# Nanobody interface with a GIY-YIG nuclease family protein

The target was a GIY-YIG nuclease family protein from Streptomycetaceae.

Target sequence: MSTRGSFQKLVWHSTRSVALAHKVVPDVPGVYAYAELSELRGLAITRTWMYVGKGQSLSGRLNRHQVHLETNRLLRDWLHRSGERELHYAEVEVDMLDQAERDLISQLQPRFNRTRYAQHSLST

Starting nanobody, numbered sequentially: QVQLVETGGGLVQPGGSLRLSCTASGFTFSDYEMNWVRQAPGKGLEWLSGIMAKGIFEYYADSVKGRFTISRDNAKNTLYLQMNSLQPDDTAVYFCARVRRTGSRYSIDYWGQGTQVTVSS

Modelled complex:
């Protein structure tokens, strides 16, 4: 009955093969986040979180981002540029997809998402 | 004054385990993402893992996924790295790093002096 806290213990996976992720990510419900990597002064690792999403089929949802069906033009253009990118993903039960996505958007404040949520912790 | 102090390094045999700690001071620890980074002899820096301020989102480099676990205790201002199944190529100085957020951009801005981990038979 009491499984609400399990959301905080998602099992995360990642891949640098962002353009082909739909071919390797399992066909399960889940959430995901795209990041762009860059270095400052050759030594620092910088991540810019670009987009967070959810789907009842992770592989299907990721495939739609790569083809003409993606309507978010900023995300579509970014996915086709050269650069160091990461995709992070986790399986989530269907009835928890909305909450997991909201929590992740709140935490990461991703650049291309149109819906924003308050971040629980802020850097000053 | 931001300070990050790593402890828990040492000599361990292949297949062994170590737990690193990083004690933070001079800033509000619970507001910052924290990372672990390492530098093997004669190599550049390698990012290993990150954990968000509230500890809900954790992520790992492929080289350590499944073997290393990042965690934090915000009440104790301490970051941890549990390292299992250690192999000789994990030999490195391990650094704790603080991450500054500007909008969607997350960049390391401070790190400690590091702690040496040596995996050798």
């Amino acid at each position: 009955m009491s499984t609400r806290g399990s959301f905080q213990k998602l099992v995360w996976h990642s891949t640098r093969s962002v353009a082909l992720a739909h071919k390797v990510v399992p066909d399960v419900p889940g959430v995901y986040a795209y990041a762009e990597l860059s270095e400052l002064r050759g030594l620092a690792i910088t991540r810019t979180w670009m987009y967070v999403g959810k789907g009842q089929s992770l592989s299907g949802r990721l495939n739609r981002h790569q083809v003409h069906l993606e309507t978010n033009r900023l995300l579509r253009d970014w996915l086709h540029r050269s650069g160091e990118r990461e995709l992070h993903y986790a399986e989530v039960e269907v009835d928890m997809l909305d909450q997991a996505e909201r929590d992740l958007i709140s935490q990461l404040q991703p650049r291309f998402n149109r819906t924003r949520y308050a971040q629980h912790s802020l850097s000053t | 004054q931001v300070q990050l102090v790593e402890t828990g390094g040492g000599l361990v045999q292949p297949g062994g385990s170590l737990r690193l700690s990083c004690t933070a001071s001079g800033f509000t620890f619970s507001d910052y993402e924290m990372n672990w980074v390492r530098q093997a002899p004669g190599k550049g820096l390698e990012w290993l893992s990150g954990i968000m301020a509230k500890g809900i989102f954790e992520y790992y480099a492929d080289s350590v996924k499944g073997r290393f676990t990042i965690s934090r205790d915000n009440a104790k201002n301490t970051l941890y790295l549990q390292m299992n199944s250690l192999q000789p190529d994990d030999t490195a100085v391990y650094f704790c790093a603080r991450v500054r957020r500007t909008g969607s951009r997350y960049s390391i801005d401070y790190w400690g002096q590091g702690t040496q981990v040596t995996v050798s038979s």

All structures and changes in binding were computed, not measured.

## CDR3 and the target strand

Engineered into the starting nanobody, Y106F tightened predicted binding. Both rings lay against target Trp49, and the backbone hydrogen bond to target Arg47 persisted. Phe106 gave up tyrosine's bond to the target's Gln107 backbone and reached Leu108, suggesting that this spot preferred a purely nonpolar ring. This variant became the parent, the base for subsequent replacements.

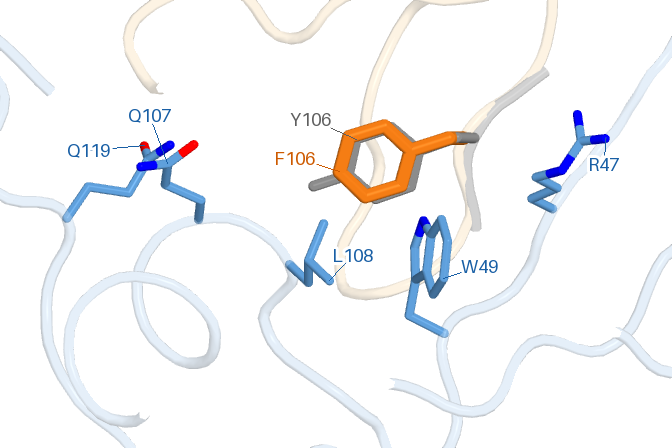
Y106F near target Arg47, Trp49, Gln107 and Leu108, with the old side chain gray, the new one orange and target residues blue. Each close-up shows one of several predicted models, with close polar atoms joined by dashes; some don't hold up in repeat predictions, and the text doesn't count them.

In the F57N+R101N+F106E variant, the modelled interaction was greatly weakened. Binder Phe57 had nestled among target Trp12, Trp49, His88, Leu104 and Leu108; Asn57 left that patch as the pose shifted. Asn101 lost the hydrogen bond to target Gln119, while Glu106 bonded to target Trp49 but lost Leu108. Polar groups probably substituted poorly for the two rings.

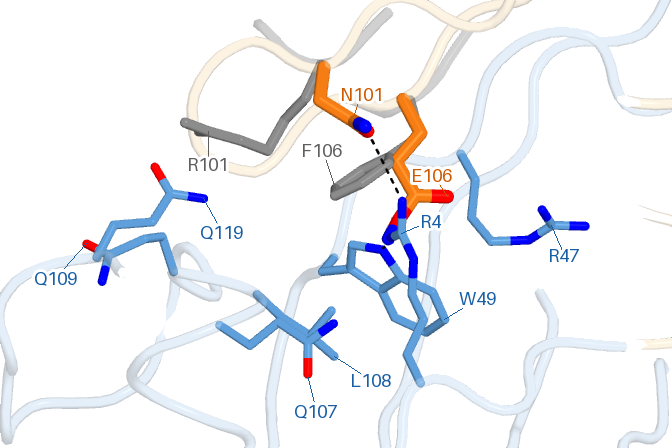
F106E and R101N near target Arg47, Trp49, Leu108 and Gln119.

Scoring R105P+F106R suggested far poorer binding. In the parent, Arg105 rested against target Thr46, and Phe106 against target Trp49 and Leu108. The variant could not be placed reliably, so backbone strain from proline or a charge in a nonpolar site remained only possible explanations.

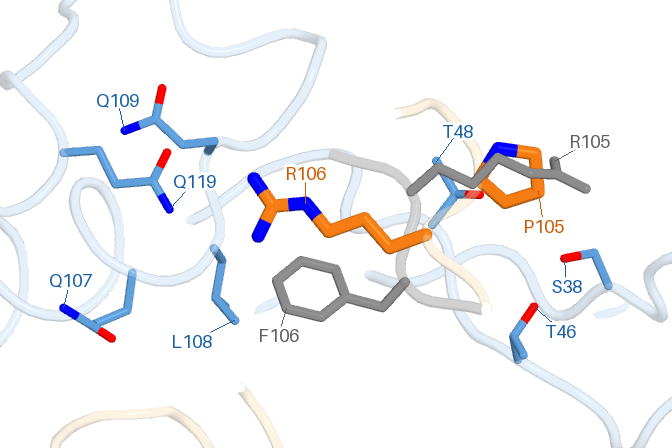
F106R and R105P near target Thr46, Thr48 and Leu108.

For this binder, R101K+G103Y+F106Y hindered predicted binding. Lys101 kept the bond to target Gln119, and Tyr103, like glycine, only grazed target Leu108 and Gln109. Tyr106 traded target Leu108 for the Gln107 backbone again, making this reversal of Y106F the likeliest cause.

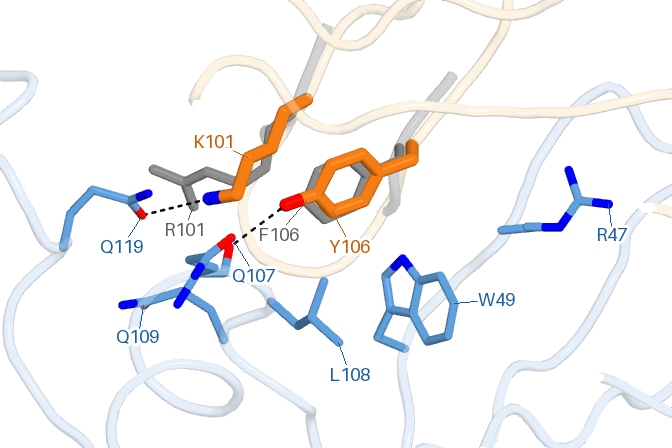
F106Y and R101K near target Trp49, Gln107, Leu108 and Gln119.

When it came to S104D+R105Y+F106S, computed binding got much worse. The parent's Ser104 and Phe106 paired backbone to backbone with target Trp49 and Arg47, respectively, while Arg105 touched target Thr46. The replacements may have disturbed that pairing, but no dependable complex emerged to show it.

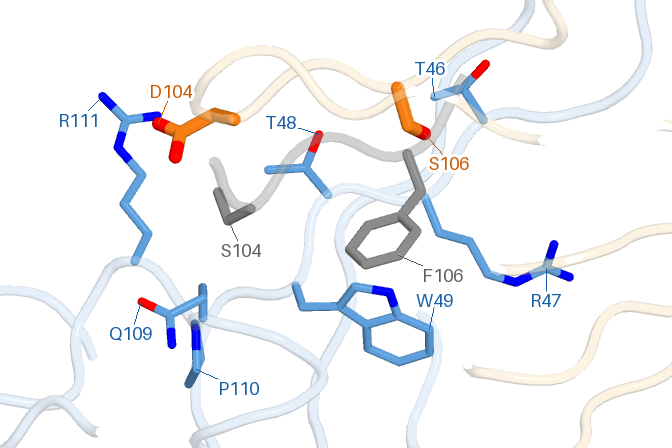
S104D and F106S near target Arg47, Trp49 and Pro110.

## CDR2 and CDR3 around the hydrophobic patch

Taken as a whole, I56F+R105P+F106R was expected to bind far less tightly than the parent. Phe56 exchanged target Lys9 for the helix residues Asp103, Leu104 and Gln107. However, the pose shifted, Pro105 lost target Thr46, and both CDR3 backbone bonds to the target strand disappeared. Arg106 instead met target Gln107 and Gln109. Losing the strand pairing probably outweighed any benefit from the new ring.

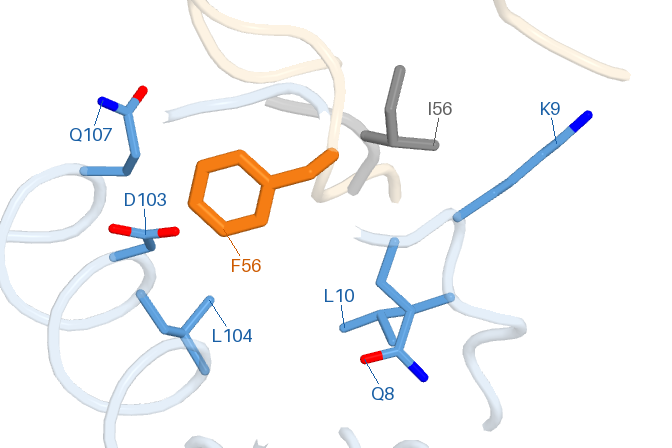
I56F near target Lys9, Asp103, Leu104 and Gln107.

Introduced into the parent, I56S roughly preserved predicted binding. Ile56 had touched target Lys9 and bonded through its backbone to target Trp12, whereas Ser56 only brushed Trp12 and Gln107. Isoleucine apparently contributed little here, and the parent was retained.

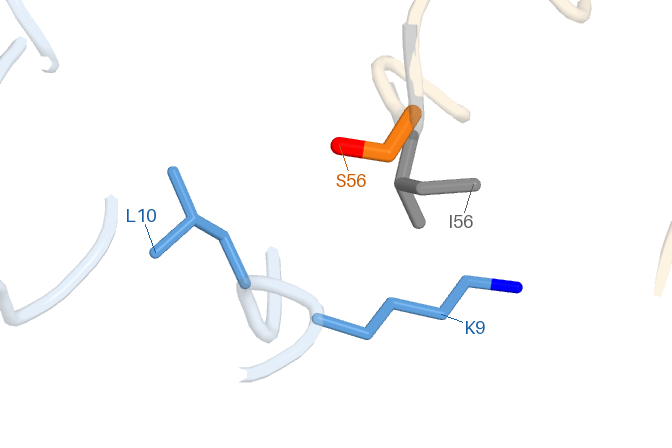
I56S near target Lys9 and Leu10.

In the R101Q+I108P variant, the computed interaction was strengthened. Gln101 kept the hydrogen bond to target Gln119 and added one to the Gln107 backbone. Binder Pro108 settled against target Ile45, which isoleucine had scarcely reached, and may also have stiffened the loop. Either replacement could have been responsible, and both were carried forward.

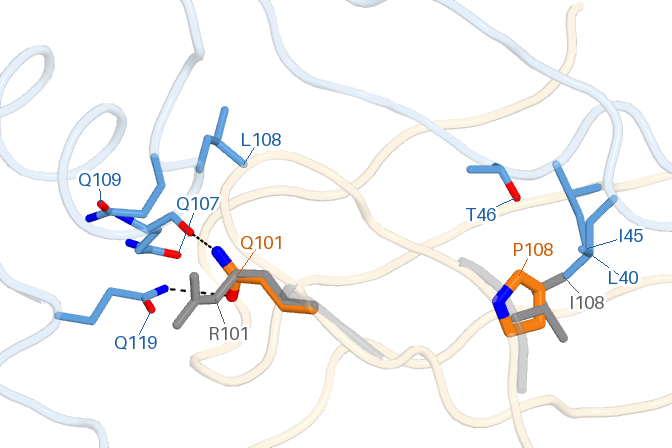
R101Q and I108P near target Ile45, Gln107 and Gln119.

Evaluating F57Y+S104F+P108E suggested much poorer predicted binding. The replacements added a hydroxyl at the target's Trp12 and Leu104 patch, bulk beside its Pro110, and a charge beside its Ile45. Any might have been unfavorable, but without a reliable placement the contacts could not tell which.

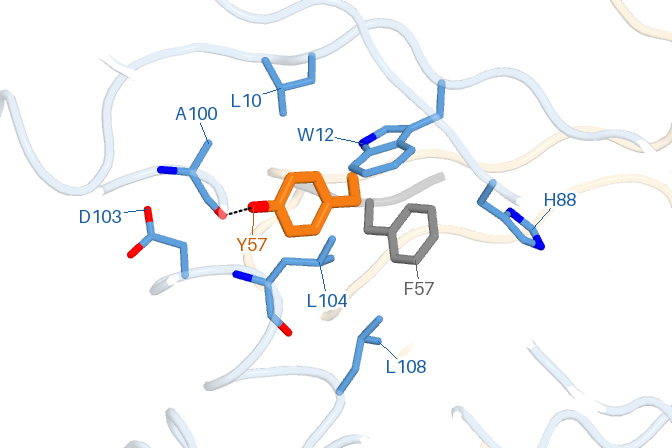
F57Y near target Trp12, His88, Leu104 and Leu108.

For this binder, M52L+F57M+E58T helped modelled binding. Leu52 retained target Leu108 and added Gln107, while Met57 kept the ring's partners apart from Leu108. Thr58 gave up glutamate's salt bridge with target Lys9. Leucine and flexible methionine may have fitted the patch better together, though no replacement was isolated. All three entered the parent.

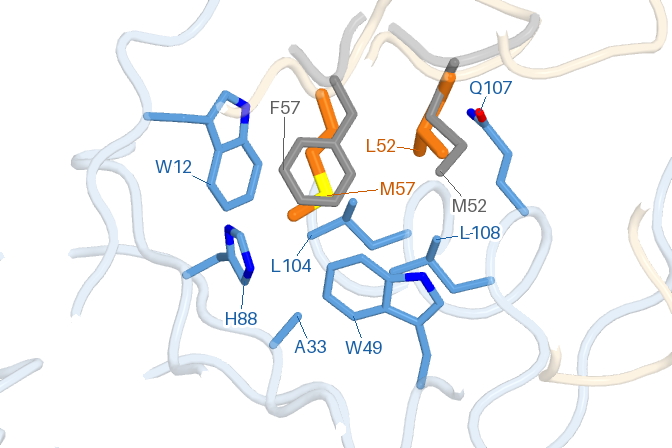
F57M and M52L near target Trp12, Trp49, Leu104, Gln107 and Leu108.

## The interface rim and the target helix

With S107T, predicted binding stayed about where it was. Thr107 kept serine's hydrogen bond to target Thr46, while neighboring Pro108 moved from target Ile45 to Ala44. The extra methyl group offered no evident advantage and was not adopted.

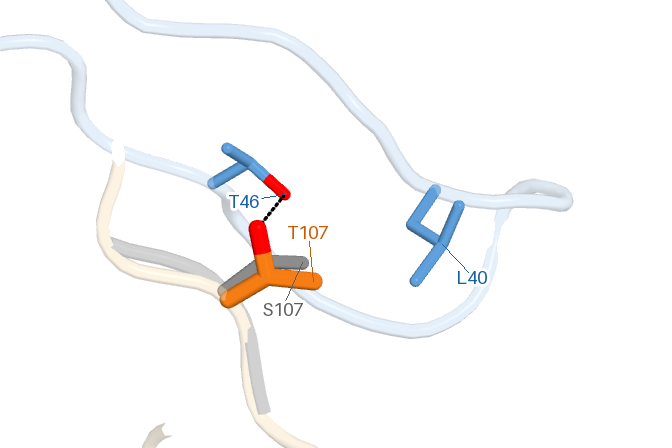
S107T near target Leu40 and Thr46.

Taken alone, K54N was expected to bind about as tightly as the parent. Asn54 stayed against target Gln107 and gained a hydrogen bond to Asp103, but other contacts lapsed, including that of binder Leu52 with Gln107. Gains and losses may have cancelled, and Lys54 stayed.

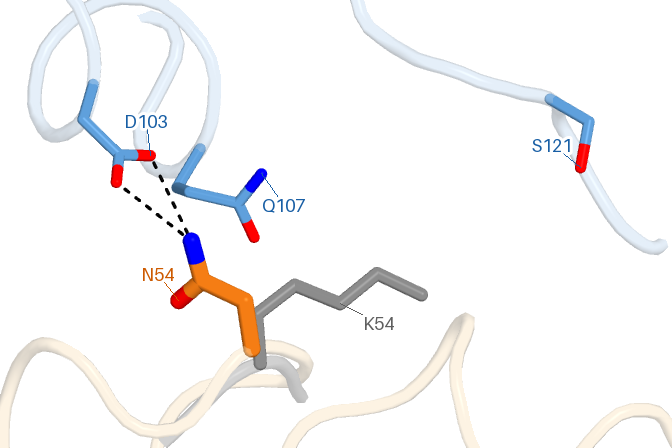
K54N near target Asp103, Gln107 and Ser121.

Built into the parent, E33A+I56Y+R105T tightened computed binding. Where the Ile56 side chain had met target Asp103, Tyr56 also reached Phe7, Leu10, Leu104 and Gln107. It kept the backbone bond to target Trp12 and added a hydrogen bond to the Ala100 backbone. Thr105 exchanged contact with target Thr46 for a bond to Thr48, and binder position 33 had no stable partner before or after. Tyrosine's broad ring and hydroxyl offered a plausible explanation, but the gain belonged to the set, which became the parent.

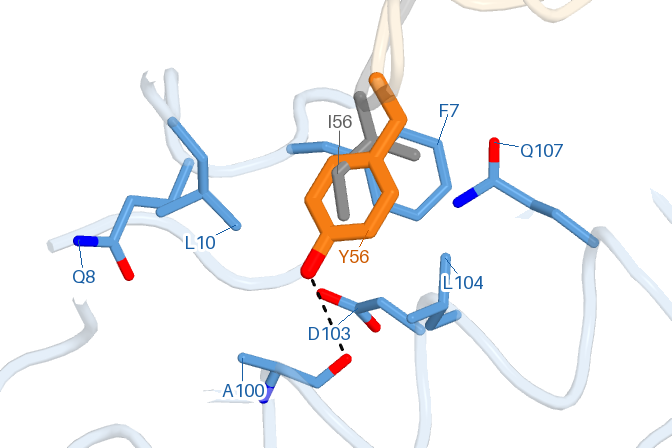
I56Y near target Phe7, Leu10, Ala100, Asp103, Leu104 and Gln107.

## Side chains along the target strand

In the T58F+Y59E+S104M variant, the predicted interaction was sharply weakened. Phe58 gained contact with target Lys9, Leu10 and Trp12, and Glu59 replaced a ring contact with a salt bridge to target Arg47. Met104 kept its backbone pairing but left target Pro110 for Thr48 and Arg111. Meanwhile, binder Tyr56 lost target Leu10 and its bond to Trp12. The new contacts may have displaced better ones, though they did not clearly explain so large a drop.

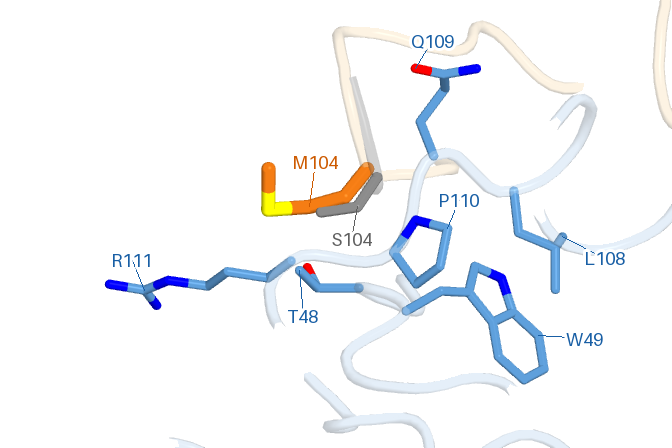
S104M near target Thr48, Trp49, Pro110 and Arg111.

Modelling G103S+P108Y suggested poorer binding. Ser103, like glycine, hardly engaged the target. Binder Pro108 had fitted against target Leu40 and Ile45, whereas Tyr108 merely skimmed Ala44 and Ile45, and the binder's Trp47 lost Ile45 too. The compact proline probably suited this spot better, although it was not changed alone.

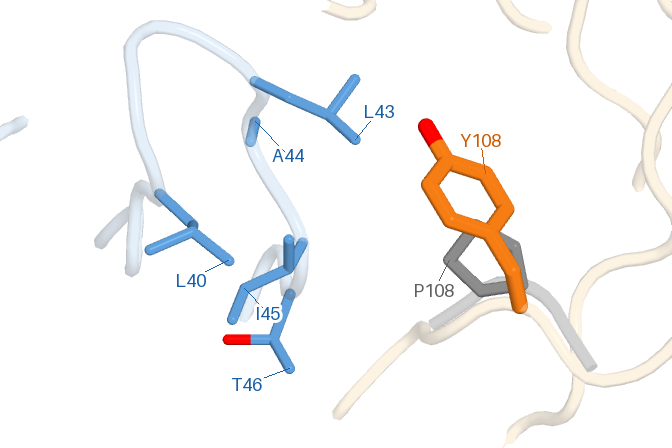
P108Y near target Leu40, Ala44 and Ile45.

For this binder, S104Q+F106T severely hindered predicted binding. Both backbone bonds to the strand survived, but Gln104 exchanged target Pro110 for Arg111. Thr106 made hydrogen bonds to target Arg47 and Trp49 in place of the ring's contacts with Trp49 and Leu108. Backbone pairing and extra polar bonds apparently could not make up for the lost side-chain fit.

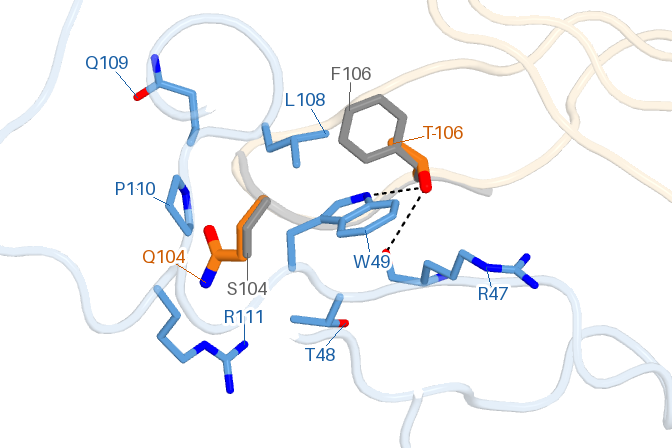
S104Q and F106T near target Arg47, Trp49, Leu108, Pro110 and Arg111.

## The whole interface

The best design carried E33A+M52L+I56Y+F57M+E58T+R101Q+R105T+Y106F+I108P and was predicted to bind far better than the starting nanobody, with a confidently modelled interface.

Final sequence: QVQLVETGGGLVQPGGSLRLSCTASGFTFSDYAMNWVRQAPGKGLEWLSGILAKGYMTYYADSVKGRFTISRDNAKNTLYLQMNSLQPDDTAVYFCARVRQTGSTFSPDYWGQGTQVTVSS

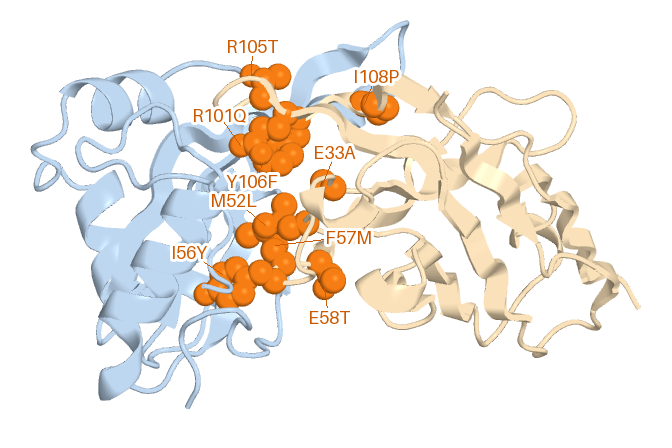
The final complex, with the target pale blue, the binder pale orange and side chains that differ from the start as orange spheres.

The predictions favored a CDR3 whose backbone paired with target Arg47 and Trp49, with a nonpolar ring at binder position 106 against target Trp49 and Leu108. Phenylalanine there was the only gain isolated by a single replacement; the other preferences were inferred from combinations. Around it, the favored binder had a small Ser104 beside target Pro110, a compact Pro108 against target Leu40 and Ile45, and neutral hydrogen-bonding side chains at 101, 105 and 107, facing target Gln107, Thr48 and Thr46.

In CDR2, the predictions favored Tyr56 spanning the target's N-terminal loop and helix, nonpolar Leu52 and Met57 over the hydrophobic patch, and aromatic Tyr59 against target Arg47, Trp49 and His88. Framework Leu45 and Trp47, never varied, covered target Leu43 and Ile45. Binder positions 54 and 107 tolerated the polar alternatives tried.

The choices to avoid, by these predictions, were charged or small polar residues at binder position 106 and larger residues at 104, which appeared only in much poorer variants. Proline at 105 and glutamate or tyrosine at 108 were also suspect. Added hydrogen bonds or salt bridges did not rescue variants that gave up central nonpolar contacts.